The starting design is a 63-residue minibinder with three helices, and its target is the damage-inducible protein DinB from an unclassified Helicobacter. We are looking at computed structures and predicted binding effects throughout, as none of these binders has been made or measured.

Here is the target: MKNQGVKDALRLFAKFNKTANEDVANILGKLSKDELTKDRGLYFKSLQGTVNHILNADLIMYGTKFSTFGKGVKKLDYLKEDMSLKDEIANDYEAYKKARAATSDMIIEVIESIDEFYTEYRLVTPNKDIIKPRYQVMMAVLNHATHHRGEISGMLDAMGVENDFNGLMAI

And here is the starting binder: MRRIRIDDDDGRIDEYIRMLKSLLADPETGKPLSEEVLRKALKDPEIAKEFLALLDAFTDDDD

The binder's first helix lays E15, M19, S22 and L23 along target residues Y121 to P126. The loop that follows reaches the target's T64, K65, K75 and M83. The third helix runs from the target's Y43 and F44, past H53, to a hydrophobic patch around M61, V137 and V141. Every round edits the binder's parent sequence, the best design so far, and is compared with it.

We begin with F51D and L54F, both in the third helix, and the variant is predicted to bind worse. In the parent, F51 rests on the target's M83 and L54 on its M61. A charge and a bulkier ring may each sit badly against these methionines, but no reliable pose emerges to tell us. We keep the starting design.

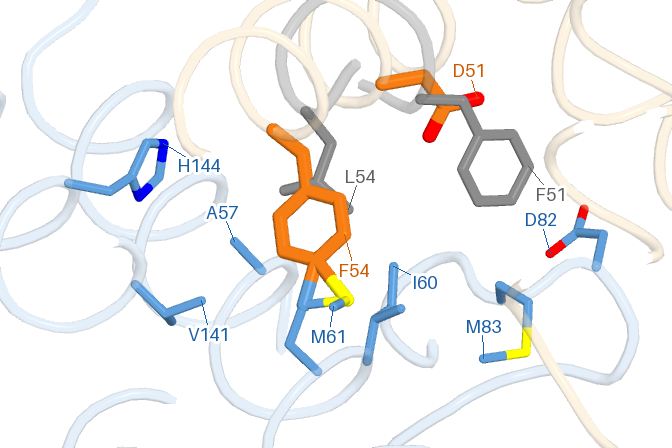
L54F and F51D near target I60, M61 and M83, with old side chains gray, new ones orange and target residues blue, as in every close-up. Here and below, any dashes link polar atoms that lie close in one sampled model; a bond that most other predictions lack is treated as absent in the text.

Round two pairs P27D with E50Y and scores about level with the parent. Loop residue 27 gives up its packing on the target's T64 and M83. Y50 still lies against target F44 and H53, though without the glutamate's hydrogen bond to H53. These lost contacts show no net cost, and the parent stays.

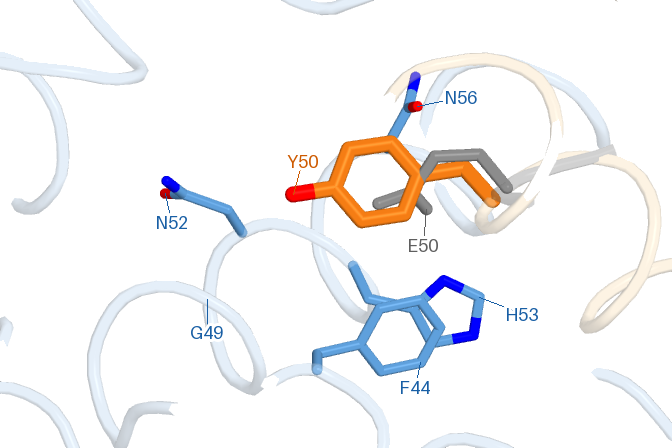
E50Y beside target F44, H53 and N56.

E28A with K49L gives a poorer predicted binder, which we set aside. E28 forms a salt bridge with the target's K75, while K49 lies along target Y43 and F44 and hydrogen-bonds to the Y43 backbone. Neither new side chain can make those polar links. That may explain the drop, although the variant's placement is uncertain.

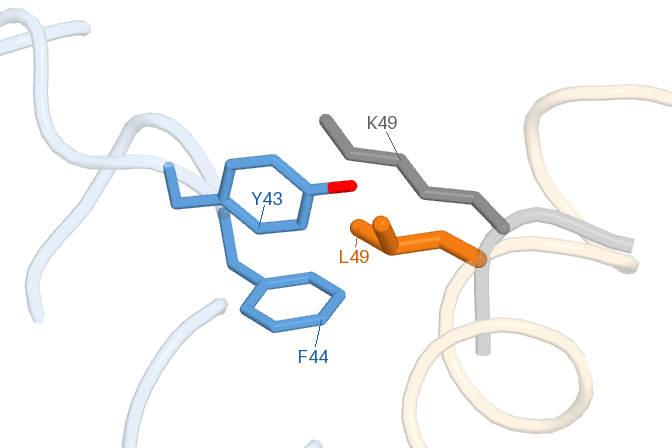
K49L near target Y43 and F44, with the variant laid onto the earlier design's pose.

Next comes I47L alone, and predicted binding is essentially unchanged. I47, in the third helix, touches the target's S84. Leucine is equally large and similarly hydrophobic, but the model cannot place this variant with confidence, so we keep isoleucine.

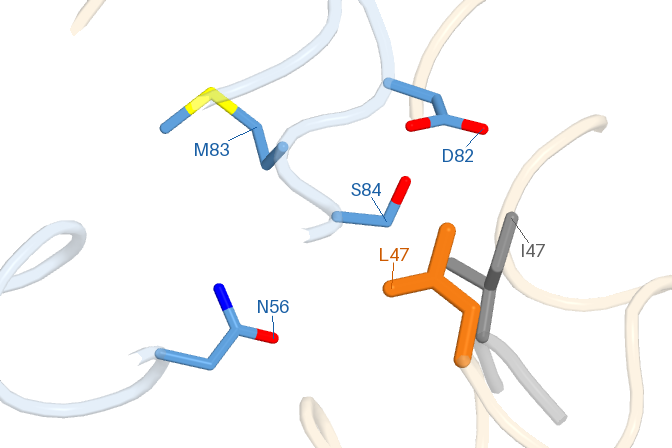
I47L near target D82, M83 and S84.

Round five combines P27F, L54W and F58I, and it scores below the parent, with no dependable pose. The binder's L54 and F58 share the target's M61, and F58 also covers V137 and V141. Both variants with a ring at 54 have fared worse, which hints at limited room, though other edits came along each time. We drop all three.

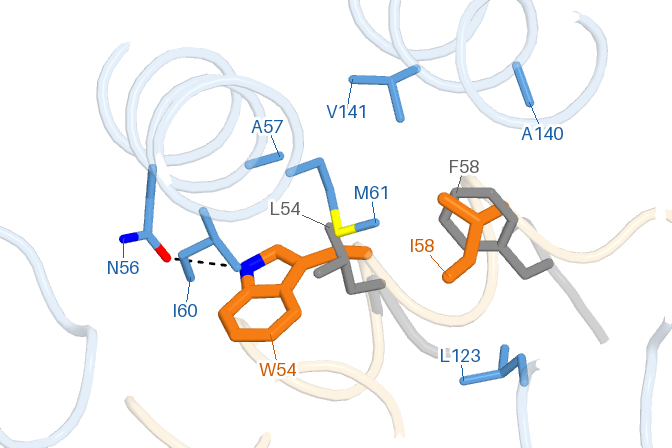
F58I and L54W near target I60, M61 and V141.

With R2L, M19I, K49R and A57R, the binder is predicted to bind more weakly. In the parent, R2 has no steady partner, M19 lies on target T125 and P126, K49 meets target Y43 and F44, and A57 grazes target H144. Branching at 19 or a long charged chain at 57 could be awkward, but without a trustworthy pose we cannot assign blame. The parent stands.

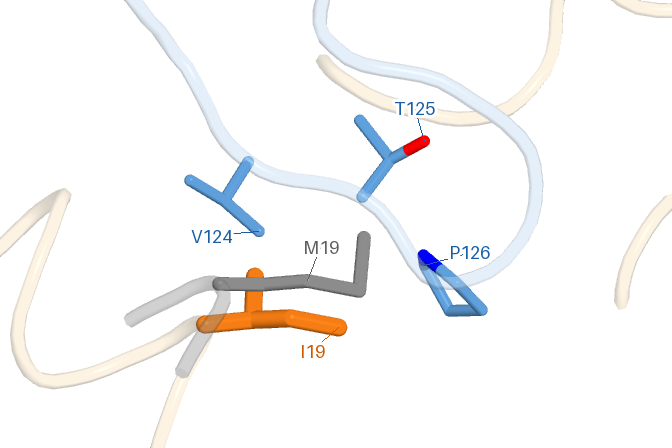
M19I beside target V124, T125 and P126.

Round seven brings E15V, S22F, E28Y and F51I, and the result is a poorer predicted binder that we discard. The edits alter side chains facing the target's P126, V124, K75 and M83, respectively. The small S22 hydrogen-bonds to the V124 backbone, which a phenyl ring cannot do. That is one possible cause, as the new binding arrangement is unresolved.

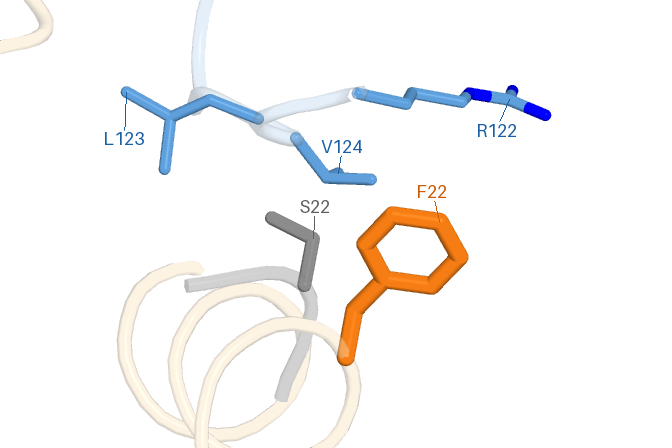
S22F beside target R122, L123 and V124.

Now we take V37I with K49R. This pair scores above the starting design and becomes the parent sequence. In the second helix, V37 only brushes the target's E81 and D82, whereas the longer I37 packs against E81. R49 stays on target Y43 and F44 but loses the hydrogen bond. Elsewhere, the binder's L54 gains target I60 and its E28 loses the salt bridge. Added packing may outweigh the polar losses, but we cannot divide the credit.

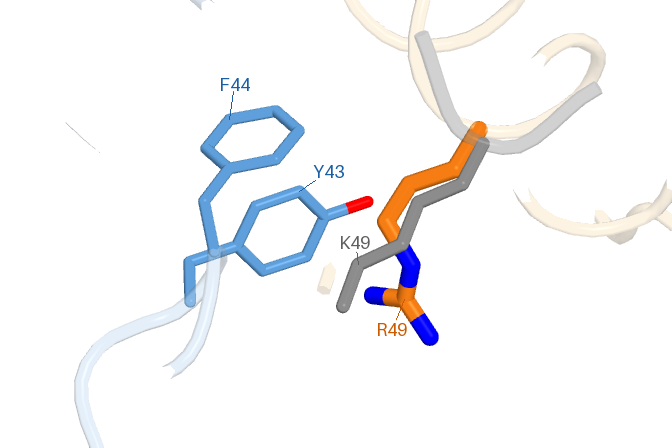
K49R against target Y43 and F44.

The single edit A25L is predicted to bind better, and we carry it forward. Loop residue A25 packs on the target's K65 and makes a backbone hydrogen bond to T64, yet L25 only skims them. Its own contacts therefore do not explain the gain. The loop may settle differently, since the binder's L24 now reaches target M83, and its L33 and I37 reach target D82.

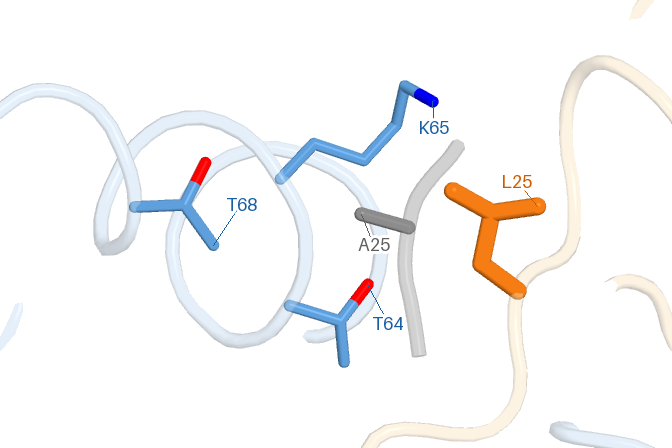
A25L near target T64, K65 and T68.

Round ten is A53D alone, and it scores below the parent. The third-helix alanine packs on the target's F44. Aspartate keeps that contact and adds hydrogen bonds to target H53, H144 and H148, while the binder's L24 loses target I60 and M83. Perhaps the bonds do not repay the cost of burying a charge one turn from the binder's own acidic E50. The parent keeps its alanine.

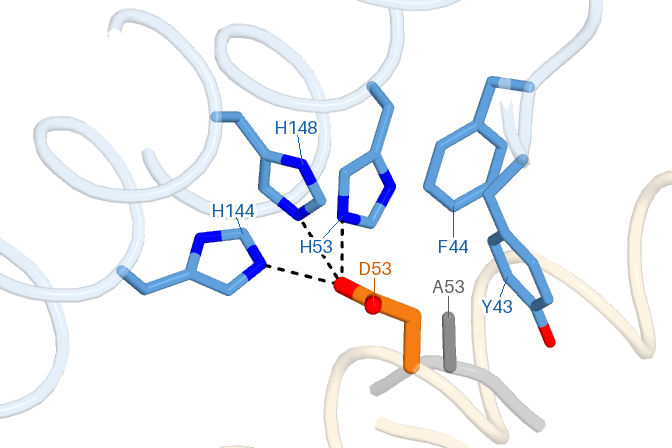
A53D among target F44, H53, H144 and H148.

F58W with D60E is predicted to bind far worse, and neither edit is kept. In the parent, F58 sits against target M61, V141 and H144, and D60 touches target I130. Tryptophan may be too large for that site, but we have no credible pose, and the glutamate could also contribute.

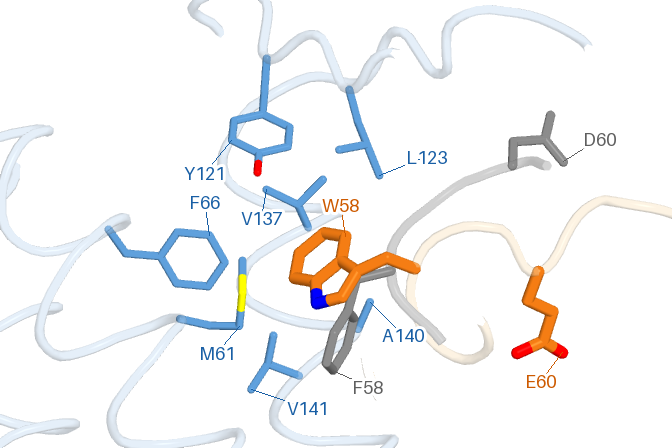
F58W and D60E, with target M61, L123, V137 and V141.

In round twelve, L33I and E50V make a poorer predicted binder, so the parent holds. Loop residue 33 keeps the target's M83 but loses D82. Where E50 packs on target F44 and H53 and hydrogen-bonds to the histidine, valine hardly reaches either. Since the earlier tyrosine variant lost that bond without an overall penalty, the missing packing seems a likelier problem.

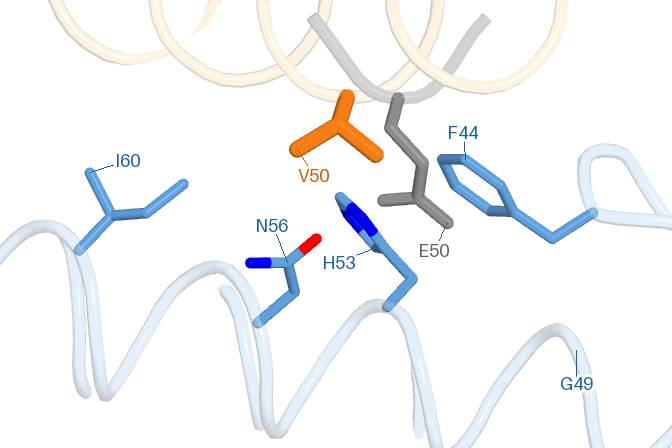
E50V near target F44, H53 and N56.

Then we combine E28F, E50N and A53D. The variant is predicted to bind more tightly and takes over as parent. E28 has no steady partner by now, whereas F28 packs along the target's K80 and E81. N50 leaves target F44 but hydrogen-bonds to H53 and N56, and D53 again bonds to target H53, H144 and H148.

Notice that A53D alone scored below this same parent. Neutral asparagine may relieve repulsion between the binder's two acids, letting the histidine bonds pay off, or F28 may supply the gain. This round cannot separate those explanations.

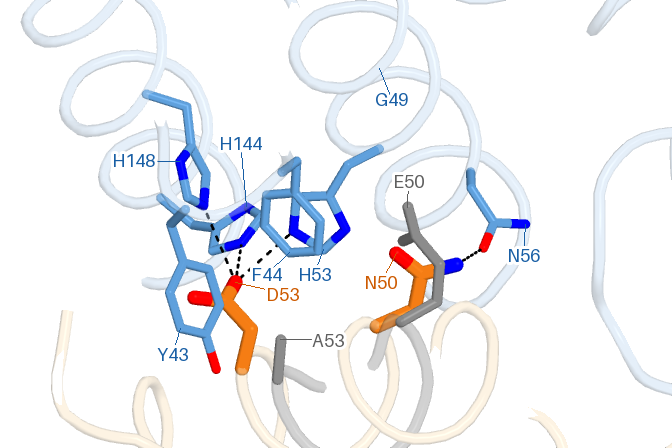
A53D and E50N near target H53, N56, H144 and H148.

Round fourteen, with R3K, E15D, K21Q and D60S, scores above the parent, and all four edits go forward. Binder residue 3 keeps its backbone hydrogen bond to the target's Y43 but stops packing on it. Residue 15 stays on target P126, and residues 21 and 60 have no steady contact before or after. The edited sites offer little explanation, though the binder's L24 regains target I60 and its P27 picks up target T64.

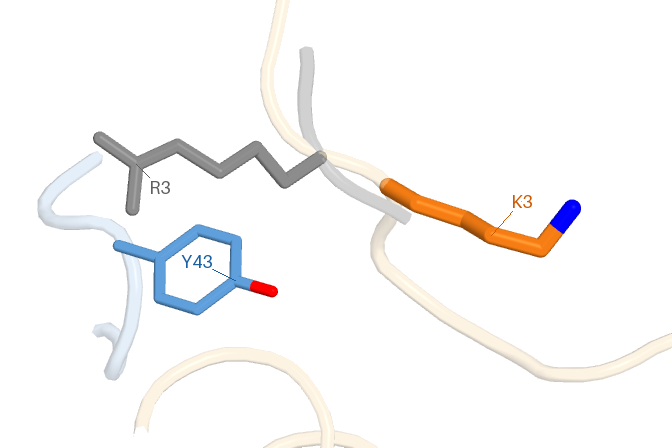
R3K beside target Y43.

D26S together with A57I yields a better predicted binder, our new parent. Loop residue 26 makes no lasting contact in either form. In the third helix, the binder's A57 touches only target H144, while I57 also reaches A140. Filling space beside that small target residue is a plausible benefit, although an indirect effect of the serine remains possible.

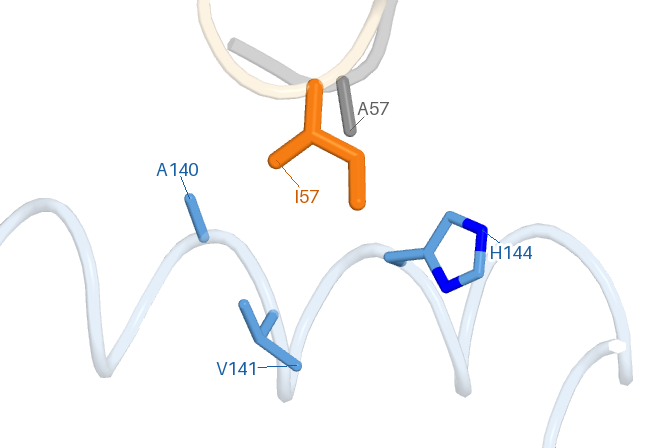
A57I near target A140, V141 and H144.

In round sixteen we apply L25H, F28L, R49F and D62Q, and the design scores far below the parent. L25, by now settled on the target's T64 and K65, becomes a histidine that hydrogen-bonds to K65 but loses T64. L28 keeps target E81 and loses K80. F49 still packs on target Y43 and F44, but lacks the backbone hydrogen bond that R49 makes in this parent. Q62 trades a faint touch on target N127 for packing on I130, and the binder's R2 loses a salt bridge to target E151. The damage may be spread over several sites, and we keep none of these edits.

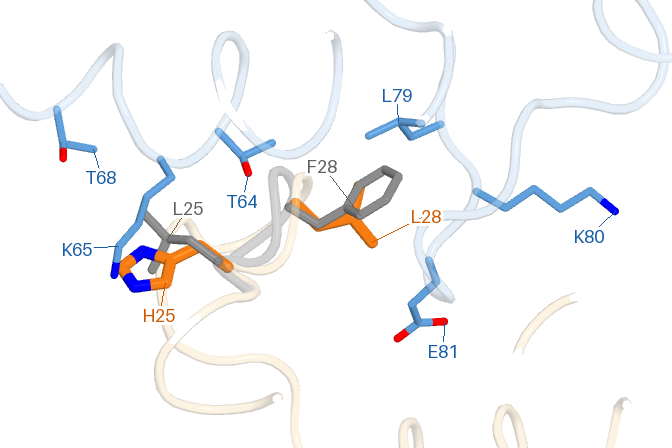
L25H and F28L near target T64, K65, K80 and E81.

The set R2F, D15S, F28W and D62Q is predicted to bind more weakly and is also left behind. F2 loses the arginine's packing on target Y43 and its salt bridge to E151. W28 holds target E81 but not K80, much as leucine did. S15 stays on target P126, and Q62 finds no steady partner. The losses at 2 and 28 are reasonable suspects, though neither is isolated.

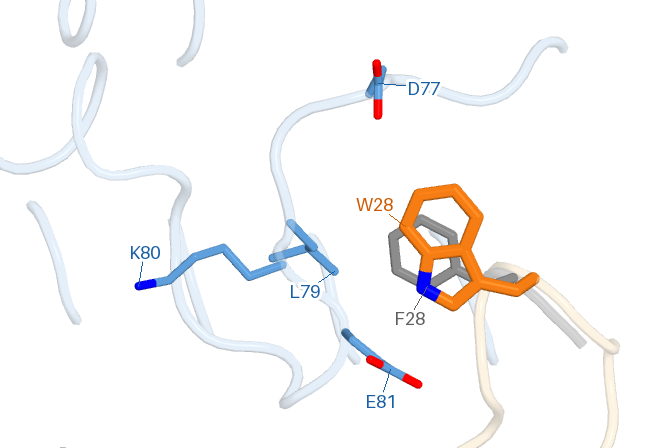
F28W near target L79, K80 and E81.

Round eighteen tries D15E alone and scores about the same as the parent, which we retain. Either acid packs on the target's P126, so side-chain length seems to matter little here. This also suggests that E15D was not the source of the gain in round fourteen.

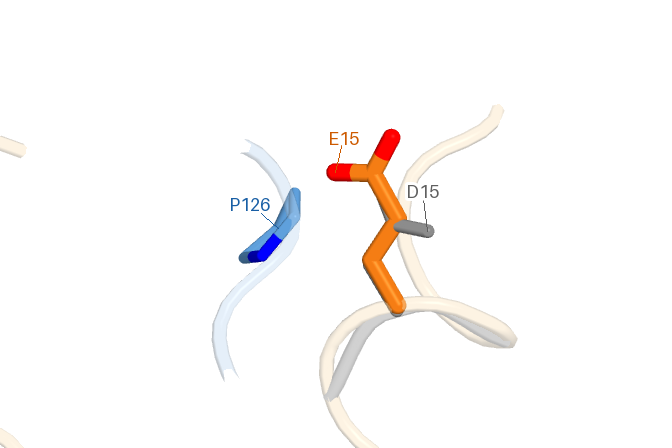
D15E beside target P126.

The best design overall is the one from round fifteen. It is predicted to bind far better than the start, and its interface is modelled with confidence.

Here is its sequence: MRKIRIDDDDGRIDDYIRMLQSLLLSPFTGKPLSEEILRKALKDPEIARNFLDLLDIFTSDDD

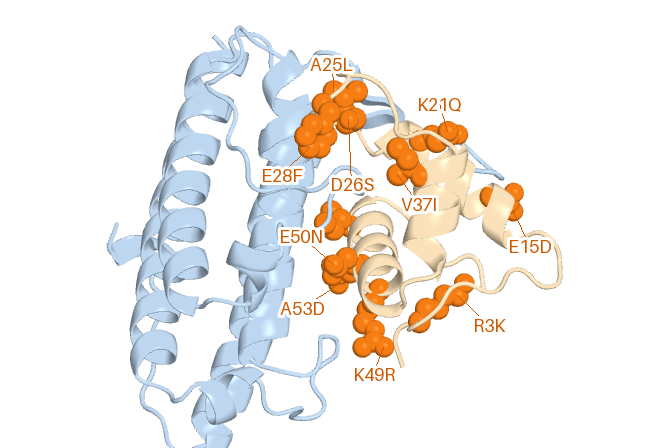
The whole final complex, with the target pale blue, the binder pale orange and side chains that differ from the start as orange spheres.

So what does this target want? The predictions favor a hydrophobic core, with binder L23, L54, I57 and F58 covering the target's I60, M61, L123, A140 and V141. Beside it they favor polar groups facing the target's H53, H144 and H148, specifically D53 accompanied by a neutral N50. Long basic side chains at binder positions 2 and 49 lie along target Y43, with R2 also pairing with E151.

Around the edges, the predictions favor leucine at binder position 25 by target T64 and K65, phenylalanine at 28 along K80 and E81, and isoleucine at 37 by E81 and D82. The first helix holds target V124 to P126 through M19 and a small, hydrogen-bonding S22, while position 15 accepts either acid.

They argue against adding D53 on its own while E50 remains. More tentatively, because these edits came in groups, they discourage rings at 22 and 54, tryptophan at 28 and 58, valine at 50, and hydrophobic replacements at 2 and 49.